Client: Which surface does this minibinder cover on RsmD, the 16S rRNA (guanine(966)-N(2))-methyltransferase from Bacillota?

The target sequence is: MRVIAGEARSLPLKTPQGLDTRPTTDRIKETLFNMLQPYLPCSVFIDLCSGSGGIGIEAISRGARHAYFVENGREPAKCIAENLHFTKFADRATLLKQDVVSALSSIHEKEADVIFMDPPYQSGLEEPVLAALSRMPYVTDETLIVIEATLDRDFSFAEEYGFSIKKEKCYKTNKHVFLAKEEKK

The starting binder is: MRPMGEIARGLLQRVLRLVEKEFGEEAAEAFRREFEARWNSSEESEEEFRAFLEESYLELRARQ

A model of the two together, with the target as the first chain:
């Protein structure tokens, strides 16, 4: 895995053993960040279920002012810290070693610009996380939420919490679901 | 206009969007001309111009 663009472009990132580094994974990350780029300069980025931190680090490299990394696992959290040190992004990062739902209340920003989650397979975190996000003061009508999911995962429940689906970008085996608070117009 | 990197260009667009939201389209156009004139003076590095844009962005955002 490597940083694709920006300040740390081409730098290699460590991954926990067993993480996939296939060319398809790099292509998906590139496609995602080409779509996210307009939101990133001087932004606050939240990387939920961060794994190696590759998503949040890419956001910083592409201009995010600060990124939050939520990762409860000891080995993934160590990996994030090592990657932040190597890229010299530690001063623009906050690592929260908490479960994802509890971590949301530990973030004290006025506004978050982008919130990304790639939850563990079949964890069921999608709904409880969206429910909690709907109550967070930093989630505004300017906030973009992106959730990675299996192709068959239905997100119609999001309306219950005041979110609408803006877009679904489908890949071979998964998708990115883009959500935002419903516009009042 | 002097070439501008992707991060700085994107930040300029975010600043102008906030100006338009608060002060209207005419004000945003005037600010765009001012910012571009400053960039084209070539006295600043891209890093210095980006820092100015970041300060402007944060000030505008705090006004909401």
């Amino acid at each position: 895995m490597r940083v694709i663009a920006g300040e740390a472009r081409s730098l290699p990132l460590k991954t926990p053993q067993g993480l996939d580094t296939r060319p398809t994974t790099d292509r998906i990350k590139e496609t995602l960040f080409n779509m996210l780029q307009p939101y990133l300069p001087c932004s606050v980025f939240i990387d939920l279920c961060s794994g190696s931190g590759g998503i949040g680090i890419e956001a910083i490299s592409r201009g995010a002012r600060h990124a939050y990394f939520v990762e409860n696992g000891r080995e993934p959290a160590k990996c994030i810290a090592e990657n932040l040190h190597f890229t010299k992004f530690a001063d623009r990062a906050t690592l929260l070693k908490q479960d994802v739902v509890s971590a949301l209340s530990s973030i004290h920003e006025k506004e978050a610009d982008v919130i990304f989650m790639d939850p563990p397979y079949q964890s069921g975190l999608e709904e409880p996380v969206l429910a909690a996000l709907s109550r967070m003061p930093y989630v505004t009508d300017e906030t973009l939420i992106v959730i990675e999911a299996t192709l068959d995962r239905d997100f119609s429940f999001a309306e219950e919490y005041g979110f609408s689906i803006k877009k679904e970008k489908c890949y071979k085996t998964n998708k990115h679901v883009f959500l935002a608070k419903e516009e009042k117009k | 206009m002097r070439p501008m990197g992707e991060i700085a260009r994107g930040l300029l667009q975010r600043v102008l969007r906030l100006v338009e939201k608060e002060f209207g389209e005419e004000a945003a156009e005037a600010f765009r001309r001012e910012f571009e004139a400053r960039w084209n003076s070539s006295e600043e590095s891209e890093e210095e111009f980006r820092a100015f844009l970041e300060e402007s962005y944060l000030e505008l955002r705090a006004r909401q």

Consultant: Binder helices 1 and 3 cover a patch of helix and loop, with target P41 and C42 amid charged residues such as E7, E111 and D113. All structures and outcomes here are predictions, with no measured affinities behind them.

Client: Each trial builds on the best design so far, the template. What about Q to E at position 13, E to A at 48 and R to H at 61?

Consultant: The trio ranks better and becomes the template. Positions 13 and 48 make no lasting target contact, before or after. In helix 3, R61's salt bridges to target E111 and D113 give way to H61's hydrogen bonds with E111 and, through the backbone, K110. The shorter side chain may fit better, though this trial cannot apportion credit.

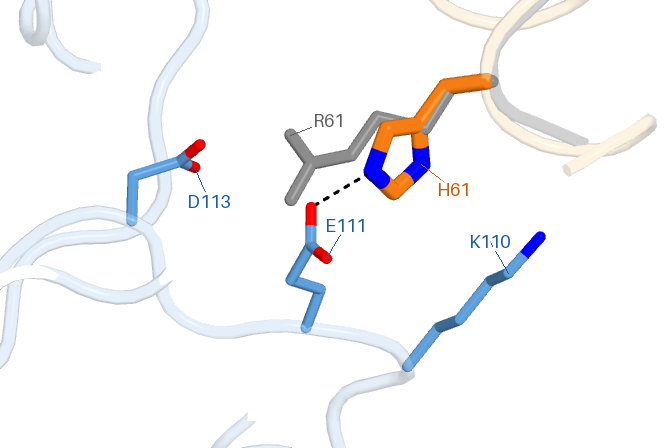
R to H at position 61 near target K110, E111 and D113, with the old side chain gray, the new orange and target residues blue. In every panel, a dashed line is a polar contact in that particular model; a bond that most other predictions lack is treated as absent in the text.

Client: And E to D at position 6 with A to I at 62?

Consultant: The predicted effect is strongly negative, leaving no reliable binding arrangement. In the template, E6 in helix 1 rests against target Q37, and A62's backbone hydrogen-bonds to target K110. Aspartate has less reach and isoleucine more bulk; either could be responsible.

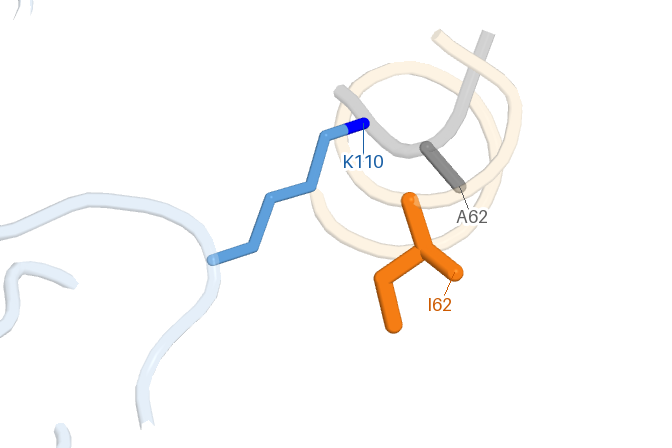
A to I at position 62, beside target K110.

Client: Suppose we change E to Q at position 6 and I to T at 7?

Consultant: That ranks far worse, with no dependable placement. Binder I7 in helix 1 nestles against target P41, R62 and G63. Smaller, polar threonine may fill that space poorly, but the residue facing target Q37 also loses its charge.

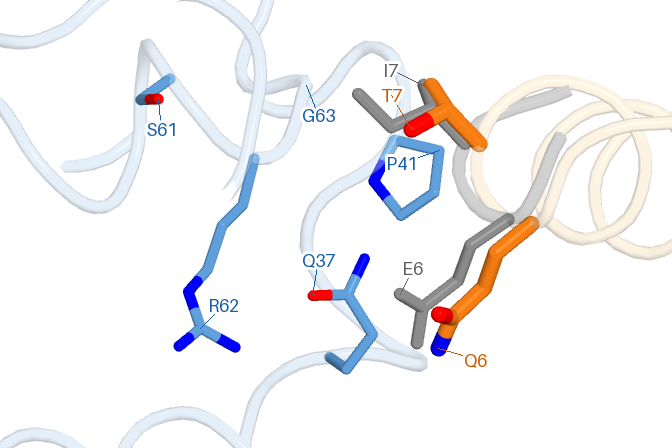
E to Q at position 6 and I to T at 7, near target Q37, P41, R62 and G63.

Client: How about E to T at position 6 and R to V at 14?

Consultant: The pair is predicted to destabilize the complex greatly, and docking becomes uncertain. R14 in helix 1 lies against target Y39 and P41, hydrogen-bonds to their backbone and pairs with D113. Valine can form none of those polar links, though threonine may also disturb the Q37 contact.

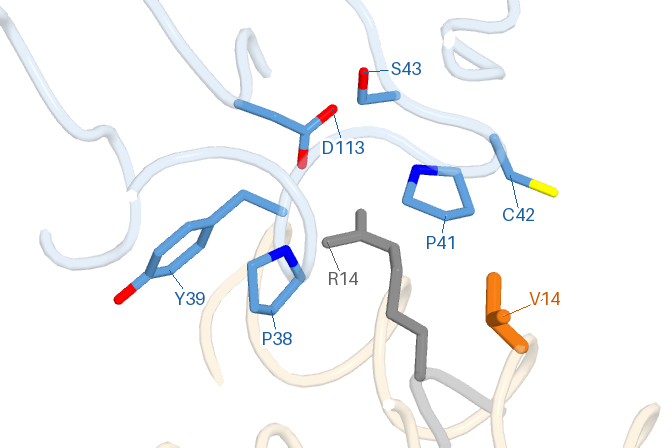
R to V at position 14, near target Y39, P41 and D113.

Client: What follows from L to E at position 11 and R to Y at 17?

Consultant: A much worse ranking, without a trustworthy model of the complex. Both sit in helix 1, where L11 covers target P41 and R17 has no stable contact in this template. Placing a charge against proline's nonpolar ring is the likelier problem.

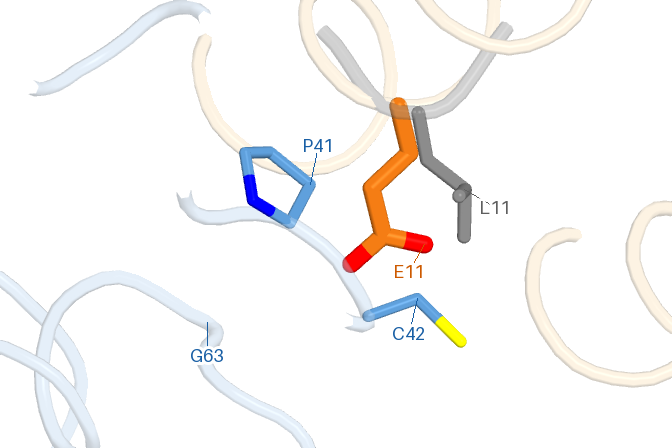
L to E at position 11, overlaid on the template's pose near target P41 and C42.

Client: In helix 3, what of R to K at position 50 and E to M at 54?

Consultant: Their predicted effect is sharply negative, and the binder's position is unresolved. R50 forms a salt bridge with target E7, while E54 touches target C42. Lysine keeps the charge but lacks arginine's broad hydrogen-bonding tip, and methionine removes an acid. Either difference may matter.

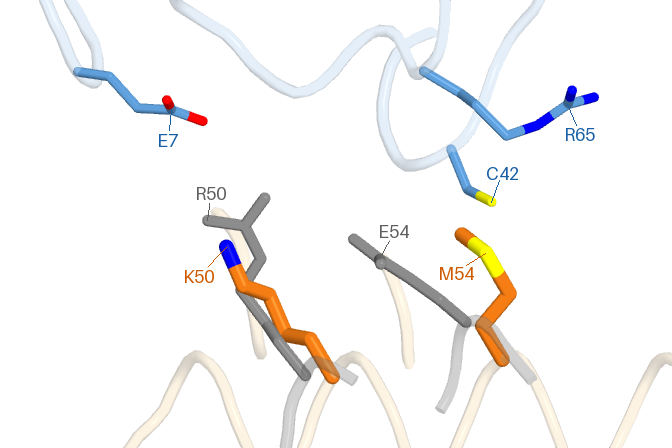
R to K at position 50 and E to M at 54, overlaid on the template's pose near target E7 and C42.

Client: Take A to R at position 30, R to Q at 50 and H to R at 61.

Consultant: This set ranks far worse, with no credible docking. A30 in helix 2 has no lasting target contact. Neutral glutamine cannot keep the salt bridge to target E7, and the histidine that meets K110 and E111 is gone, so several causes are plausible.

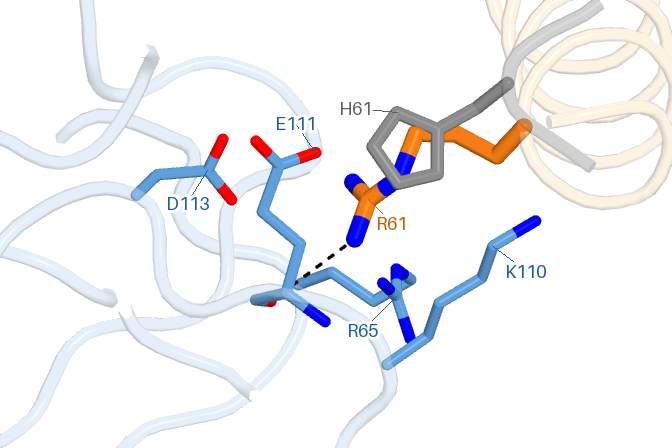
H to R at position 61, near target K110, E111 and D113.

Client: And L to E at position 58 with H to F at 61?

Consultant: They are predicted to destabilize the complex severely, leaving its geometry uncertain. L58 in helix 3 leans on target C42 and R65, a contact that probably suits a nonpolar residue. Phenylalanine also lacks histidine's ring nitrogens for hydrogen bonding to target E111.

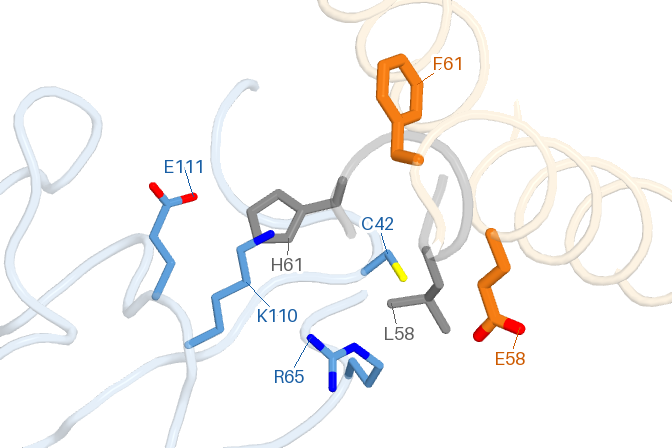
L to E at position 58 and H to F at 61, overlaid on the template's pose near target C42, R65 and E111.

Client: What about E to D at position 6, R to F at 14 and Q to N at 64?

Consultant: The ranking is far worse, and no convincing arrangement emerges. Terminal Q64 only grazes target K110, and E6 touches Q37. Phenylalanine offers bulk without R14's hydrogen bonds or its charge pairing with target D113, making it a suspect among the three.

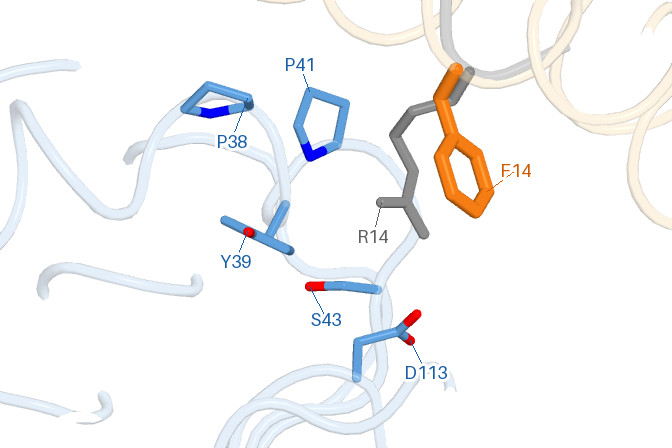
R to F at position 14, overlaid on the template's pose near target Y39, P41 and D113.

Client: What does I to R at position 7 do alone?

Consultant: Its predicted effect is strongly negative, with no reliable placement left. This single change puts a long, charged side chain where isoleucine meets target P41, R62 and G63. Crowding, or repulsion from R62, could explain the loss.

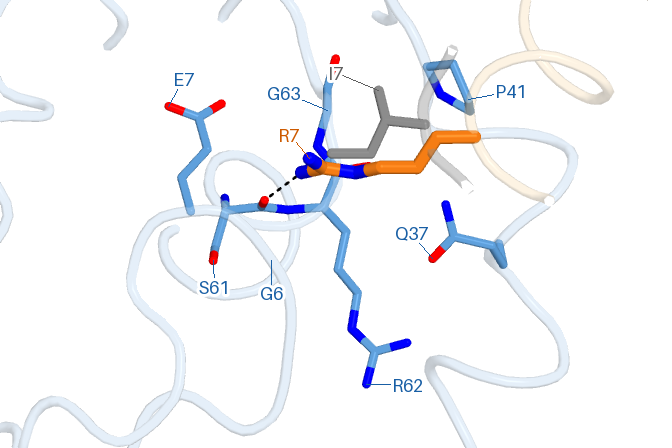
I to R at position 7, near target P41, R62 and G63.

Client: Consider L to V at position 11, R to L at 14 and R to H at 63.

Consultant: Together they rank much worse, and the interface cannot be modelled with confidence. Binder R63 merely brushes target K110. Valine may fall short of target P41, while leucine cannot replace R14's polar links to Y39, P41 and D113.

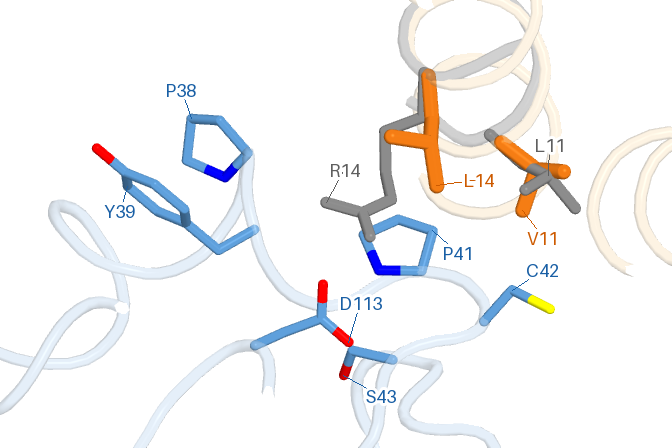
L to V at position 11 and R to L at 14, overlaid on the template's pose near target P41 and D113.

Client: How do R to E at position 14, K to E at 21 and H to Y at 61 fare?

Consultant: A large destabilization of the complex is predicted, with docking undetermined. R14 and K21 in helix 1 pair with target D113 and E142, so reversing their charges probably turns attraction into repulsion. Tyrosine may also be too large beside target K110 and E111.

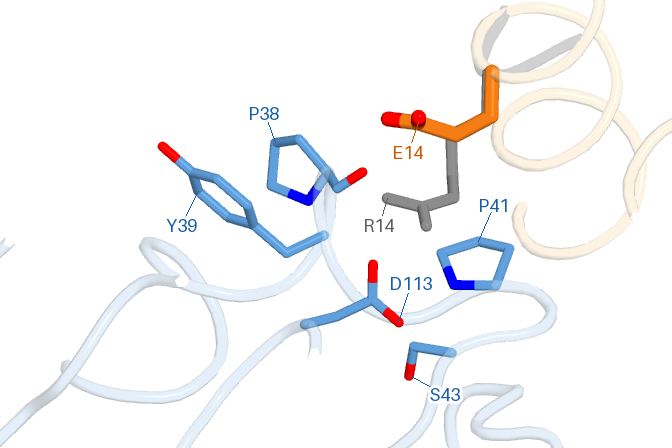
R to E at position 14, overlaid on the template's pose near target Y39, P41 and D113.

Client: And A to L at position 8?

Consultant: This is predicted to stabilize the complex, and it joins the template. Neither residue at this helix 1 position touches the target steadily, so contacts do not explain the gain. Leucine might improve the binder's internal packing.

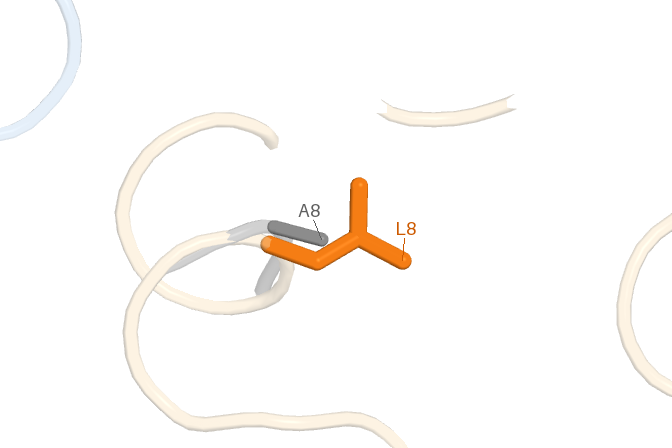
A to L at position 8, with no target residue close enough to draw.

Client: What about R to Q at position 14, R to K at 50 and E to Y at 54?

Consultant: The combination ranks far worse, without a dependable arrangement. Glutamine can hydrogen-bond but cannot form a salt bridge with target D113. The residues meeting target E7 and C42 change too, so the cause is not isolated.

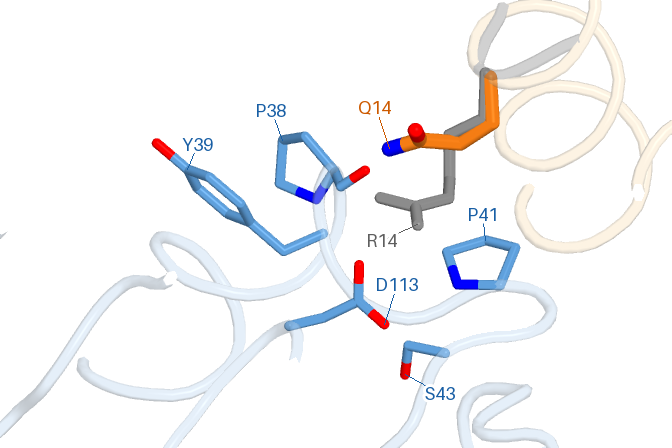
R to Q at position 14, overlaid on the template's pose near target Y39, P41 and D113.

Client: Suppose we change E to D at position 43 and F to H at 49?

Consultant: The predicted effect is positive, and both enter the template. Position 43 lies in a binder loop and 49 in helix 3. Neither holds a target contact before or after, so the interface offers no explanation.

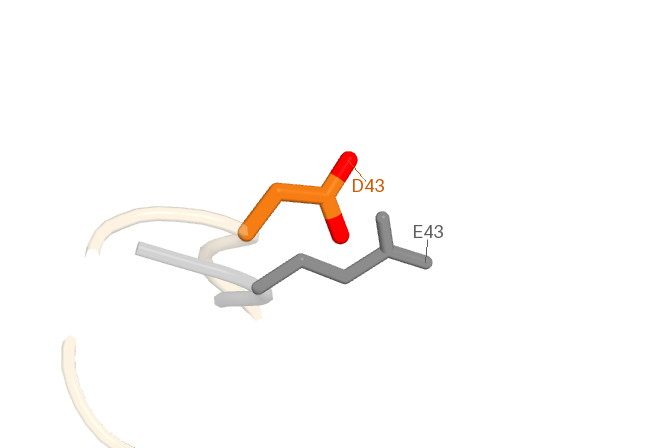
E to D at position 43, with no target residue near enough to show.

Client: What does H to R at position 61 do alone?

Consultant: It ranks worse, so histidine stays. Arginine regains salt bridges to target E111 and D113, but H61's hydrogen bonds to K110 and E111 disappear, as does binder A62's backbone bond to K110. Histidine apparently lets the helix end sit more favorably, suggesting it contributes to the first trial's gain.

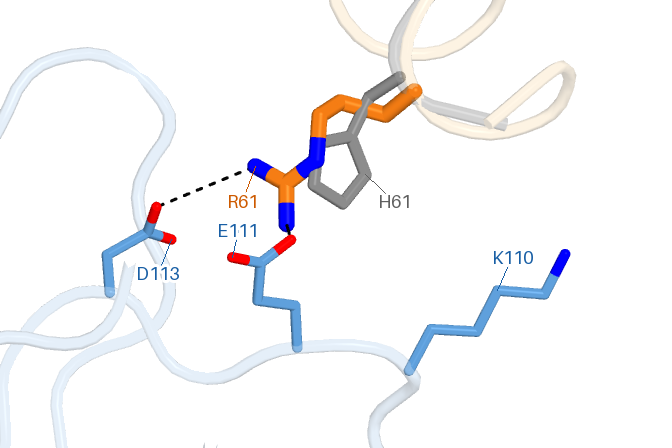
H to R at position 61, beside target K110, E111 and D113.

Client: And R to M at position 50 with Q to N at 64?

Consultant: The predicted effect is heavily negative. Methionine removes a like-charge pairing with target R92 but loses the salt bridge to E7. Binder R14 also stops packing against target Y39, and H61 against E111. N64 gains a backbone hydrogen bond to target K110, which apparently cannot compensate.

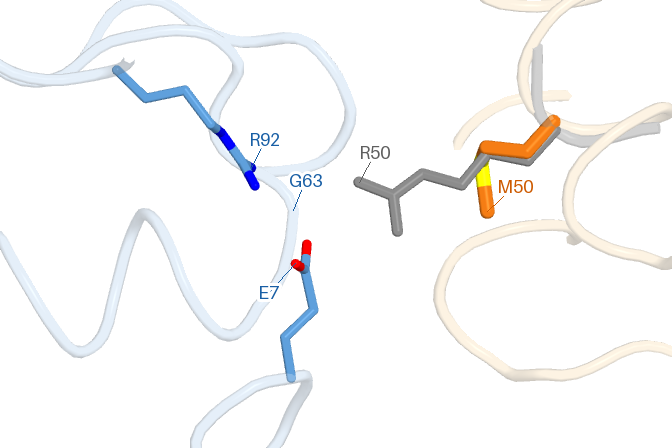
R to M at position 50, near target E7, G63 and R92.

Client: Which design comes out best?

Consultant: The one carrying L8, E13, D43, A48, H49 and H61. It ranks far better than the start, with a confidently predicted interface, although only H61 among these touches the target steadily.

Its sequence is: MRPMGEILRGLLERVLRLVEKEFGEEAAEAFRREFEARWNSSDESEEAHRAFLEESYLELHARQ

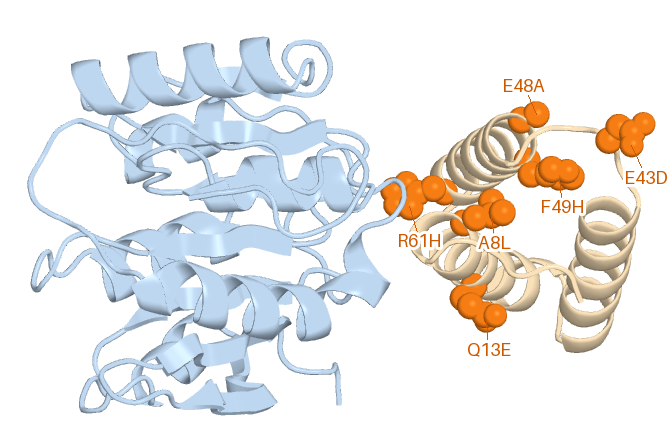
The final complex, with the target pale blue, the binder pale orange and side chains differing from the start as orange spheres.

Client: So what does this target want from a binder?

Consultant: The predictions favor nonpolar I7 against target R62 and G63, L11 on P41, and L58 against C42 and R65. Binder E54 and Y57 also cover C42, and E6 meets Q37. Around that packing, they favor arginines: R14 for target D113 and the Y39 and P41 backbone, and R50 for E7, with R17 reaching E142 less consistently. Histidine at 61, followed by A62, suits target K110 and E111.

The clearest things to avoid are arginine at binder positions 7 and 61, each tested alone. Replacing E6, R14 or R50, or putting acids at 11 or 58, also looks unfavorable, though that evidence comes only from combined changes.